Side-chain chemistry at the interface of a minibinder and a DUF2939 protein

A site that mixes apolar side chains with charges and exposed backbone asks a binder to cover the former without stranding the latter away from water. The DUF2939 domain-containing protein from Phenylobacterium posed this problem across a surface of helices and loops. All structures and binding outcomes described here were computed, and none was measured.

Target sequence: MPLGGGAAMVRPMVRQFRAAALLALLLLAQACGRKGDAEPQAAAQGLLAAVASGDAKGFEDHTDREAVRADLRRQIAGLAQQSGLEVDGGPSDAALDRMIGPDLLHLVAAGTEAPLAAPPSPAQVALMSKRIDRDHVCVHDLTPAQACILTFARQPNGWRLVAMPAADRKIEVPAEPPKKG

Starting sequence of the 93-residue minibinder: SARARARERVGPPRPLTRMEKFFLAVSLAAVGVGNAEIEVEAGPDLIVVLIYPKPDVPEEKIRELERKLAKVEKEFKEKFPKVSVEFEVERLQ

In silico complex, binder last:
Amino acid sequence: MPLGGGAAMVRPMVRQFRAAALLALLLLAQACGRKGDAEPQAAAQGLLAAVASGDAKGFEDHTDREAVRADLRRQIAGLAQQSGLEVDGGPSDAALDRMIGPDLLHLVAAGTEAPLAAPPSPAQVALMSKRIDRDHVCVHDLTPAQACILTFARQPNGWRLVAMPAADRKIEVPAEPPKKG
Amino acid sequence: SARARARERVGPPRPLTRMEKFFLAVSLAAVGVGNAEIEVEAGPDLIVVLIYPKPDVPEEKIRELERKLAKVEKEFKEKFPKVSVEFEVERLQ
Repeated sequence: MPLGGGAAMVRPMVRQFRAAALLALLLLAQACGRKGDAEPQAAAQGLLAAVASGDAKGFEDHTDREAVRADLRRQIAGLAQQSGLEVDGGPSDAALDRMIGPDLLHLVAAGTEAPLAAPPSPAQVALMSKRIDRDHVCVHDLTPAQACILTFARQPNGWRLVAMPAADRKIEVPAEPPKKG
Repeated sequence: SARARARERVGPPRPLTRMEKFFLAVSLAAVGVGNAEIEVEAGPDLIVVLIYPKPDVPEEKIRELERKLAKVEKEFKEKFPKVSVEFEVERLQ
């Protein structure tokens, strides 16, 4: 650490020391937050791998089907209300179940229509996911709004998908970030 | 206007049945109409569904939507043989 000199030089060294301390605190805070994100990001990676391979069983293993049905029901009800199509009871579980699976999701390279068959890397998943709150993480689009596409919730048996789009959806995967060192 | 023309085409207005509403709501969600504004006019033999996408939706996505909607028209006719549905995608200026 630099040691201060005369009065005129002390202020520049004090500012440099305070800036370095603030940077260190910011790096420590990011490191601590990153530890909390490993489990939901691993769940997101597992589900996206199932999407890439068309693995219906792997997709189901990462999914809370009852929660996804409820989410789809809310999406359809919202559309119906706006369109004068509302119906008491809403769609059946069988109709909703046909909308739940890996076949409706399509991984593409960001900025292109090129399909990706390989699962995103952990670093790519980190770039396309965000924490909503203590118990929710989402895979988001690559717009500035970062609108959620897939939402995972903390559950006793691990993080599981609880919300997905009703329609076929392309999910843009960002480029692999540069490797460290 | 597109709504006025639709209203004239469908003839005497009628309410949609429960099954028609159910089929249309699920189908529109599944084809991905998003936040588009939707208007429905129904008559005895014809239902016209007007879809107004947001202005920022690219033309390529509009053409994809129209292809999916054409498939829905066929599926609707199979389920409801006495009634046709026509989807019209309109741009708001």

The starting design, which served as the first baseline, engaged the target mainly through its second helix. Binder residues R18, K21, L24 and A25 lay along the target loop bearing L85 and V87, while F22 and V26 met target P91. Binder L28, V33 and I38 gathered around L79 on a target helix.

The first candidate combined K21Q and I38A, and against the baseline its predicted binding was far weaker. Binder K21 had rested against target L85 and V87, and I38, on the first strand, against L79 and S83. Both swaps shortened a contacting side chain, and one removed a charge. The variant could not be placed reliably, and the cost could not be divided between them.

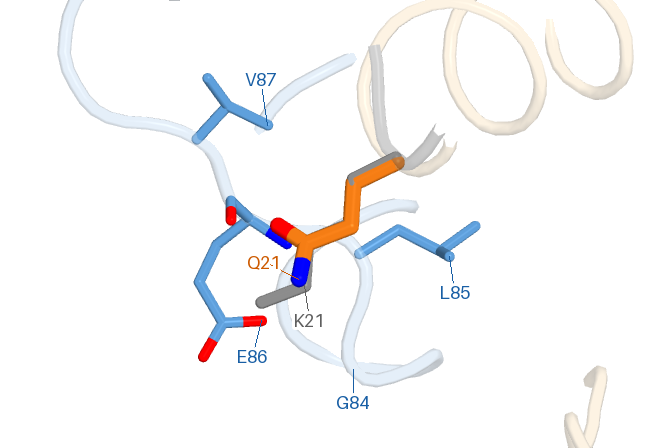
K21Q overlaid on the earlier pose near target G84, L85, E86 and V87, with the old side chain gray, the new one orange and target residues blue. In every panel, a dashed line is a polar contact in that particular model; a bond that most other predictions lack is treated as absent in the text.

The variant carrying A25V and A30N showed better predicted binding. Binder A25 had reached only target L85, whereas valine also met I76, L79 and A80. Position 30 merely grazed target M99 and the loop from A166 to D168, both before and after. Fuller occupation of an apolar hollow by valine was thus the likelier explanation, although neither swap was tested alone. Both entered the baseline.

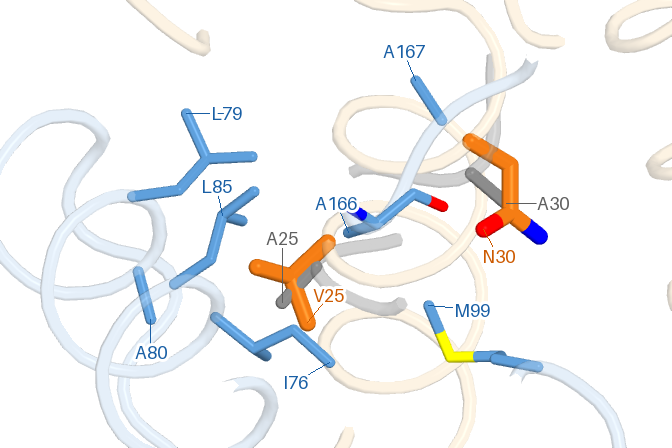
A25V and A30N with target I76, L79, A80, L85, M99, A166 and A167.

In the next candidate, N30L sharply lowered predicted binding. The asparagine had made only glancing contact with target M99 and the loop ending at D168, yet leucine left no dependable model of the complex. A branched, wholly apolar group may have been ill suited to the nearby backbone and carboxylate, but the contacts did not establish a cause.

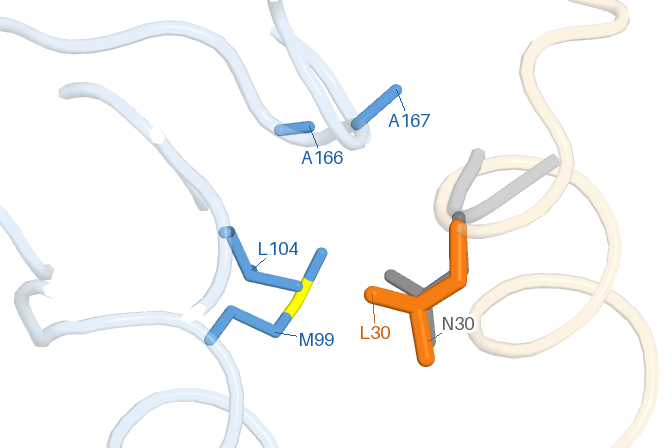
N30L beside target M99, L104, A166 and A167.

The A29V swap was predicted to leave the binder much less able to bind the target. Binder A29 had sat just within reach of target I76, L79, A166 and A167, and with valine no convincing arrangement emerged. These apolar neighbours might have seemed to invite a larger residue, but there was perhaps too little room for branching so close to the helix backbone.

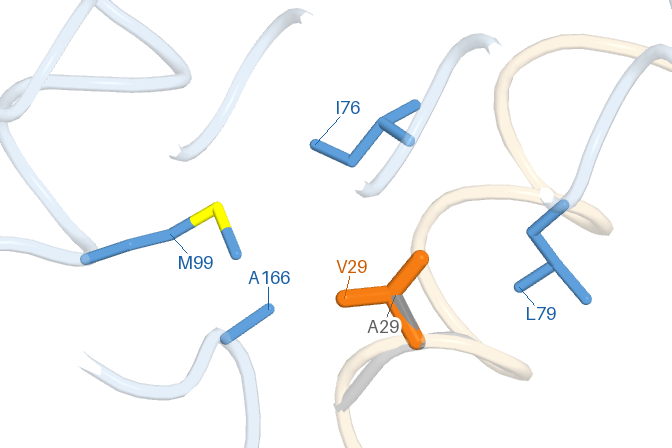
A29V overlaid on the earlier pose, with target I76, L79, M99 and A166.

Following L24F and V31R, the modelled complex showed severely impaired binding. Binder L24 had leaned on target L85, while V31 had only brushed A167. The aromatic ring might have fitted poorly against L85, or the arginine might have brought unwelcome bulk and charge. With the variant's position uncertain, these possibilities could not be separated.

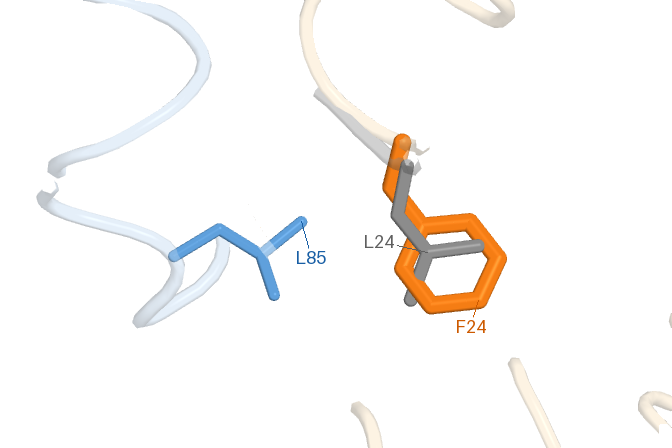
L24F overlaid on the earlier pose beside target L85.

After K21F, the binder was expected to bind far more loosely. The lysine had lain across target L85 and V87, and the phenylalanine variant had no well-defined placement. Hydrophobicity alone evidently did not suffice here. Lysine offers a flexible hydrocarbon stem with a positive tip, which plausibly suited a target loop where apolar residues alternated with the acidic E86 and D88. The uncharged glutamine tried earlier was consistent with that reading.

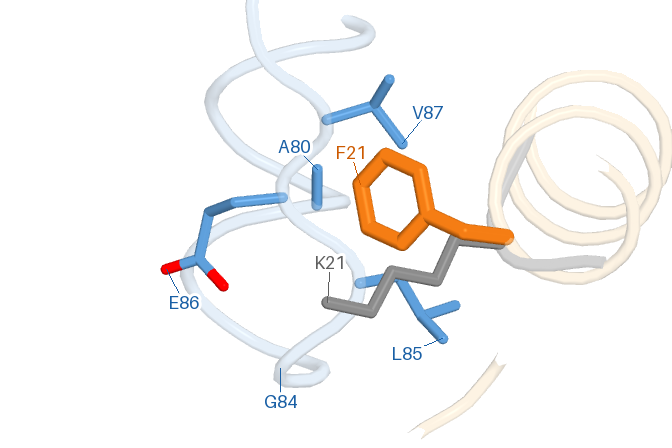
K21F overlaid on the earlier pose, with target A80 and G84 to V87.

Set against the baseline, N30R gave far stronger predicted binding. Where asparagine had scarcely engaged the target, arginine packed against M99 and hydrogen-bonded to the backbone of target R98. Its long stem could apparently cover the methionine while delivering a donor to the main chain, a combination that alanine, asparagine and leucine could not offer. This candidate became the baseline.

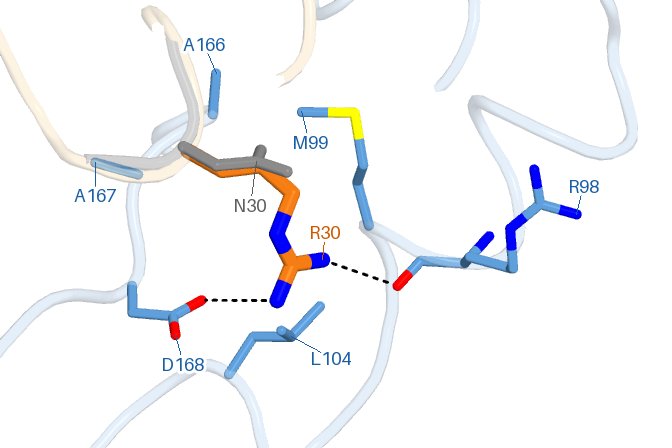
N30R among target R98, M99, L104 and A166 to D168.

The R18L variant showed much poorer computed binding. Leucine preserved the contact with target V87 but gave up the arginine's hydrogen bond to the backbone of D88, along with its positive charge. A new contact between binder V26 and target M99 did not compensate. The polar end of residue 18 therefore seemed important beside this acidic loop.

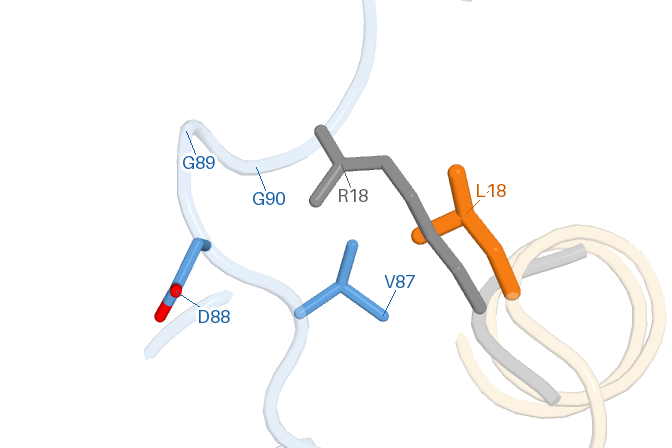
R18L beside target V87, D88, G89 and G90.

In the following candidate, L24N greatly lowered predicted binding. Leucine had been in firm contact with target L85, which the polar asparagine hardly reached. The loss probably reflected poorer burial of that apolar side chain. Since the candidate containing L24F had also fared badly, an aliphatic shape may have mattered too, although V31R confounded that comparison.

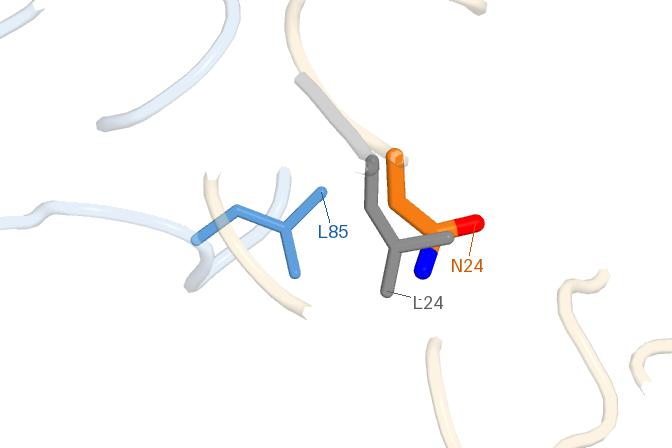
L24N next to target L85.

The A29M swap was expected to leave the binder far less able to hold the target. Methionine turned the alanine's marginal contacts into packing against target Q75, I76, L79 and A166, but binder R30 lost its contact with target M99. As with valine, the extra volume may have kept the helix from seating closely, so that a gain in local contact came at a neighbour's expense.

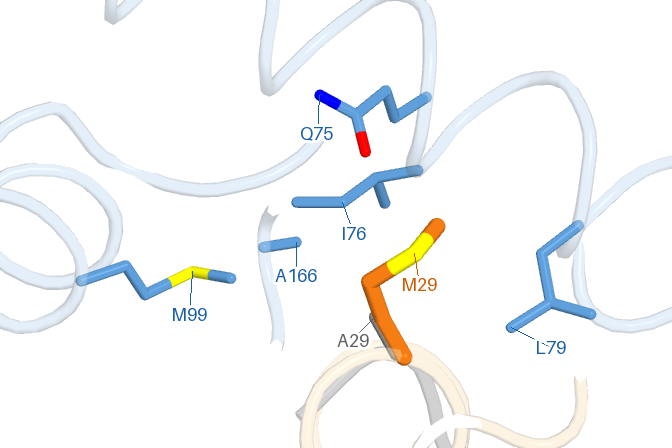
A29M among target Q75, I76, L79, M99 and A166.

Following A29Y and G32I, the complex showed heavily impaired binding in the prediction. Binder A29 had lightly touched target I76, L79, M99, A166 and A167, and G32, in the loop after the helix, had skimmed A167. No trustworthy pose remained. Crowding by tyrosine would agree with the other swaps at position 29, though replacing a flexible glycine could also have strained the loop.

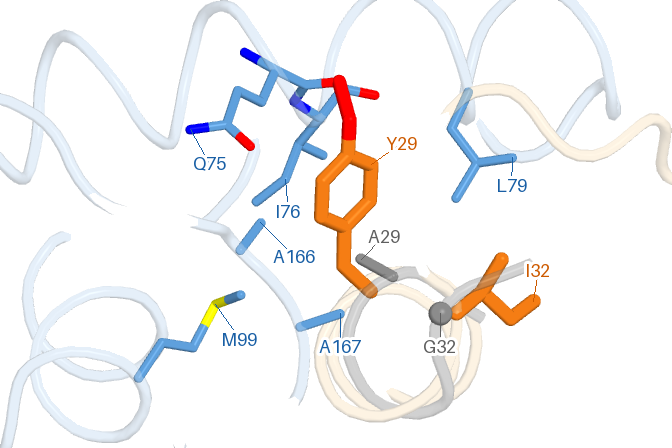
A29Y and G32I with target Q75, I76, L79, M99, A166 and A167.

After R18K and P44K, the binder was predicted to bind about as before. Lysine at position 18 kept the contact with target V87 but lacked the hydrogen bond to D88, and loop position 44 had no lasting contact in either form. Leucine had lost the same bond and fared far worse, which suggested that positive charge mattered more than the bond itself. Neither swap was retained.

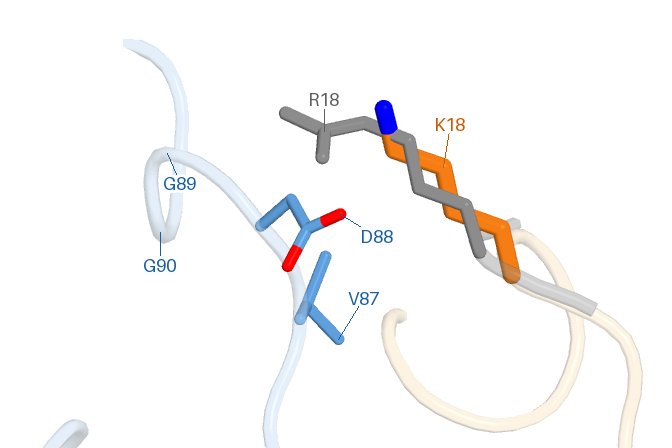
R18K beside target V87, D88, G89 and G90.

Compared with the baseline, F22E gave stronger predicted binding. Phenylalanine had simply rested on target P91. Glutamate kept that contact, reached A95, and hydrogen-bonded to both the backbone and the side chain of S92. A carboxylate probably suited this spot because it could accept bonds from donors exposed just ahead of a target helix.

The surrounding interface also shifted. Binder F23 gained contact with target R98, and binder V26 with A95 and R98, while binder V25 lost target I76 and the backbone of binder A36 lost a hydrogen bond to target Q82. The swap was carried into the baseline.

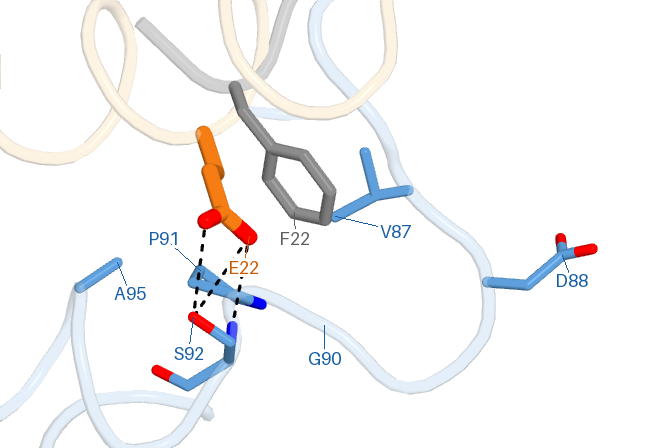
F22E with target V87, D88, G90, P91, S92 and A95.

The A70E variant showed essentially unchanged predicted binding. This position lay on the binder's third helix, where neither alanine nor glutamate made steady contact with the target, so the added charge presumably had little to act on. The baseline was kept.

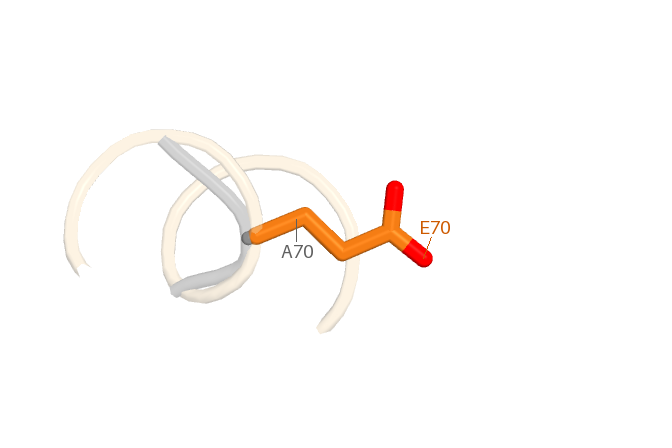
A70E, with no target residue near enough to be drawn.

Together, D45N and R91K kept modelled binding roughly steady. Both sat in binder loops that had no persistent contact with the target before or after, which probably explained why removing one charge and conserving another mattered little. They were not adopted.

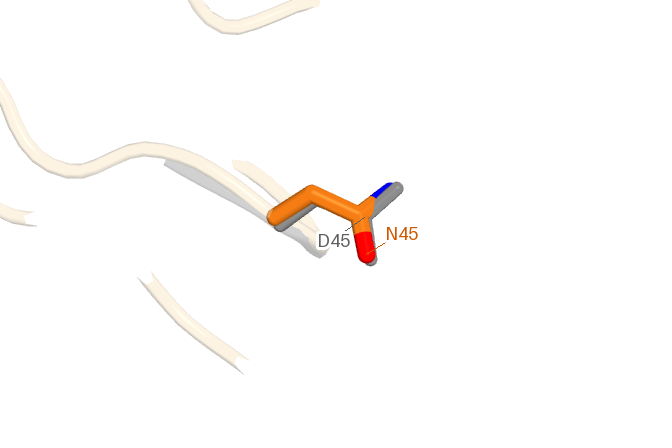
D45N, with no target residue close enough to appear.

The best design overall carried F22E, A25V and A30R, the last reached by way of asparagine. It was predicted to bind far better than the starting design, and its interface was modelled with confidence.

Final sequence: SARARARERVGPPRPLTRMEKEFLVVSLARVGVGNAEIEVEAGPDLIVVLIYPKPDVPEEKIRELERKLAKVEKEFKEKFPKVSVEFEVERLQ

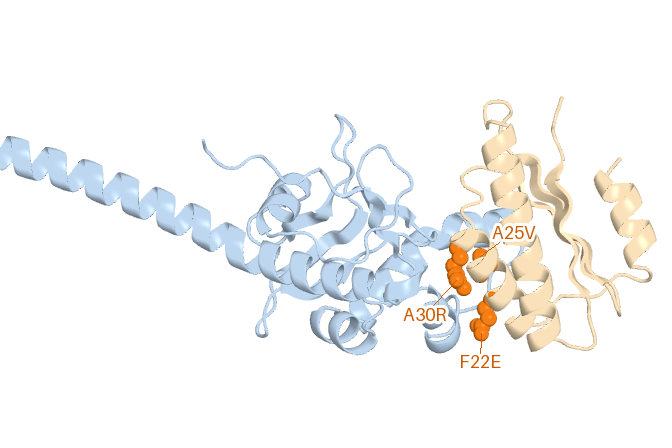
The whole final complex, with the target pale blue, the binder pale orange and side chains that differ from the start as orange spheres.

Taken together, the predictions favored a helix with an apolar centre and charged residues toward its ends. In the centre they favored leucine at binder position 24 against target L85, and probably valine at 25 against L79, A80 and L85. Binder V26 covered target P91, A95, R98 and M99. Beyond the helix, binder V33, I38 and V40 met target L79, S83 and L85 respectively, although their individual contributions were not tested.

Toward the ends, the predictions favored a positive side chain at binder position 18 and lysine at 21 beside the acidic target loop, glutamate at 22 to engage target S92, and arginine at 30. In the final model that arginine lay on target M99 and formed a salt bridge and a backbone-to-backbone hydrogen bond with D168. It also sat near the like charge of target R98, which was hydrogen-bonded to binder S27. The predictions disfavored the apolar replacements tried at 18, 21 and 30, a small polar residue at 24, and every enlargement tried at 29, where alanine appeared to let the helix lie close to the target.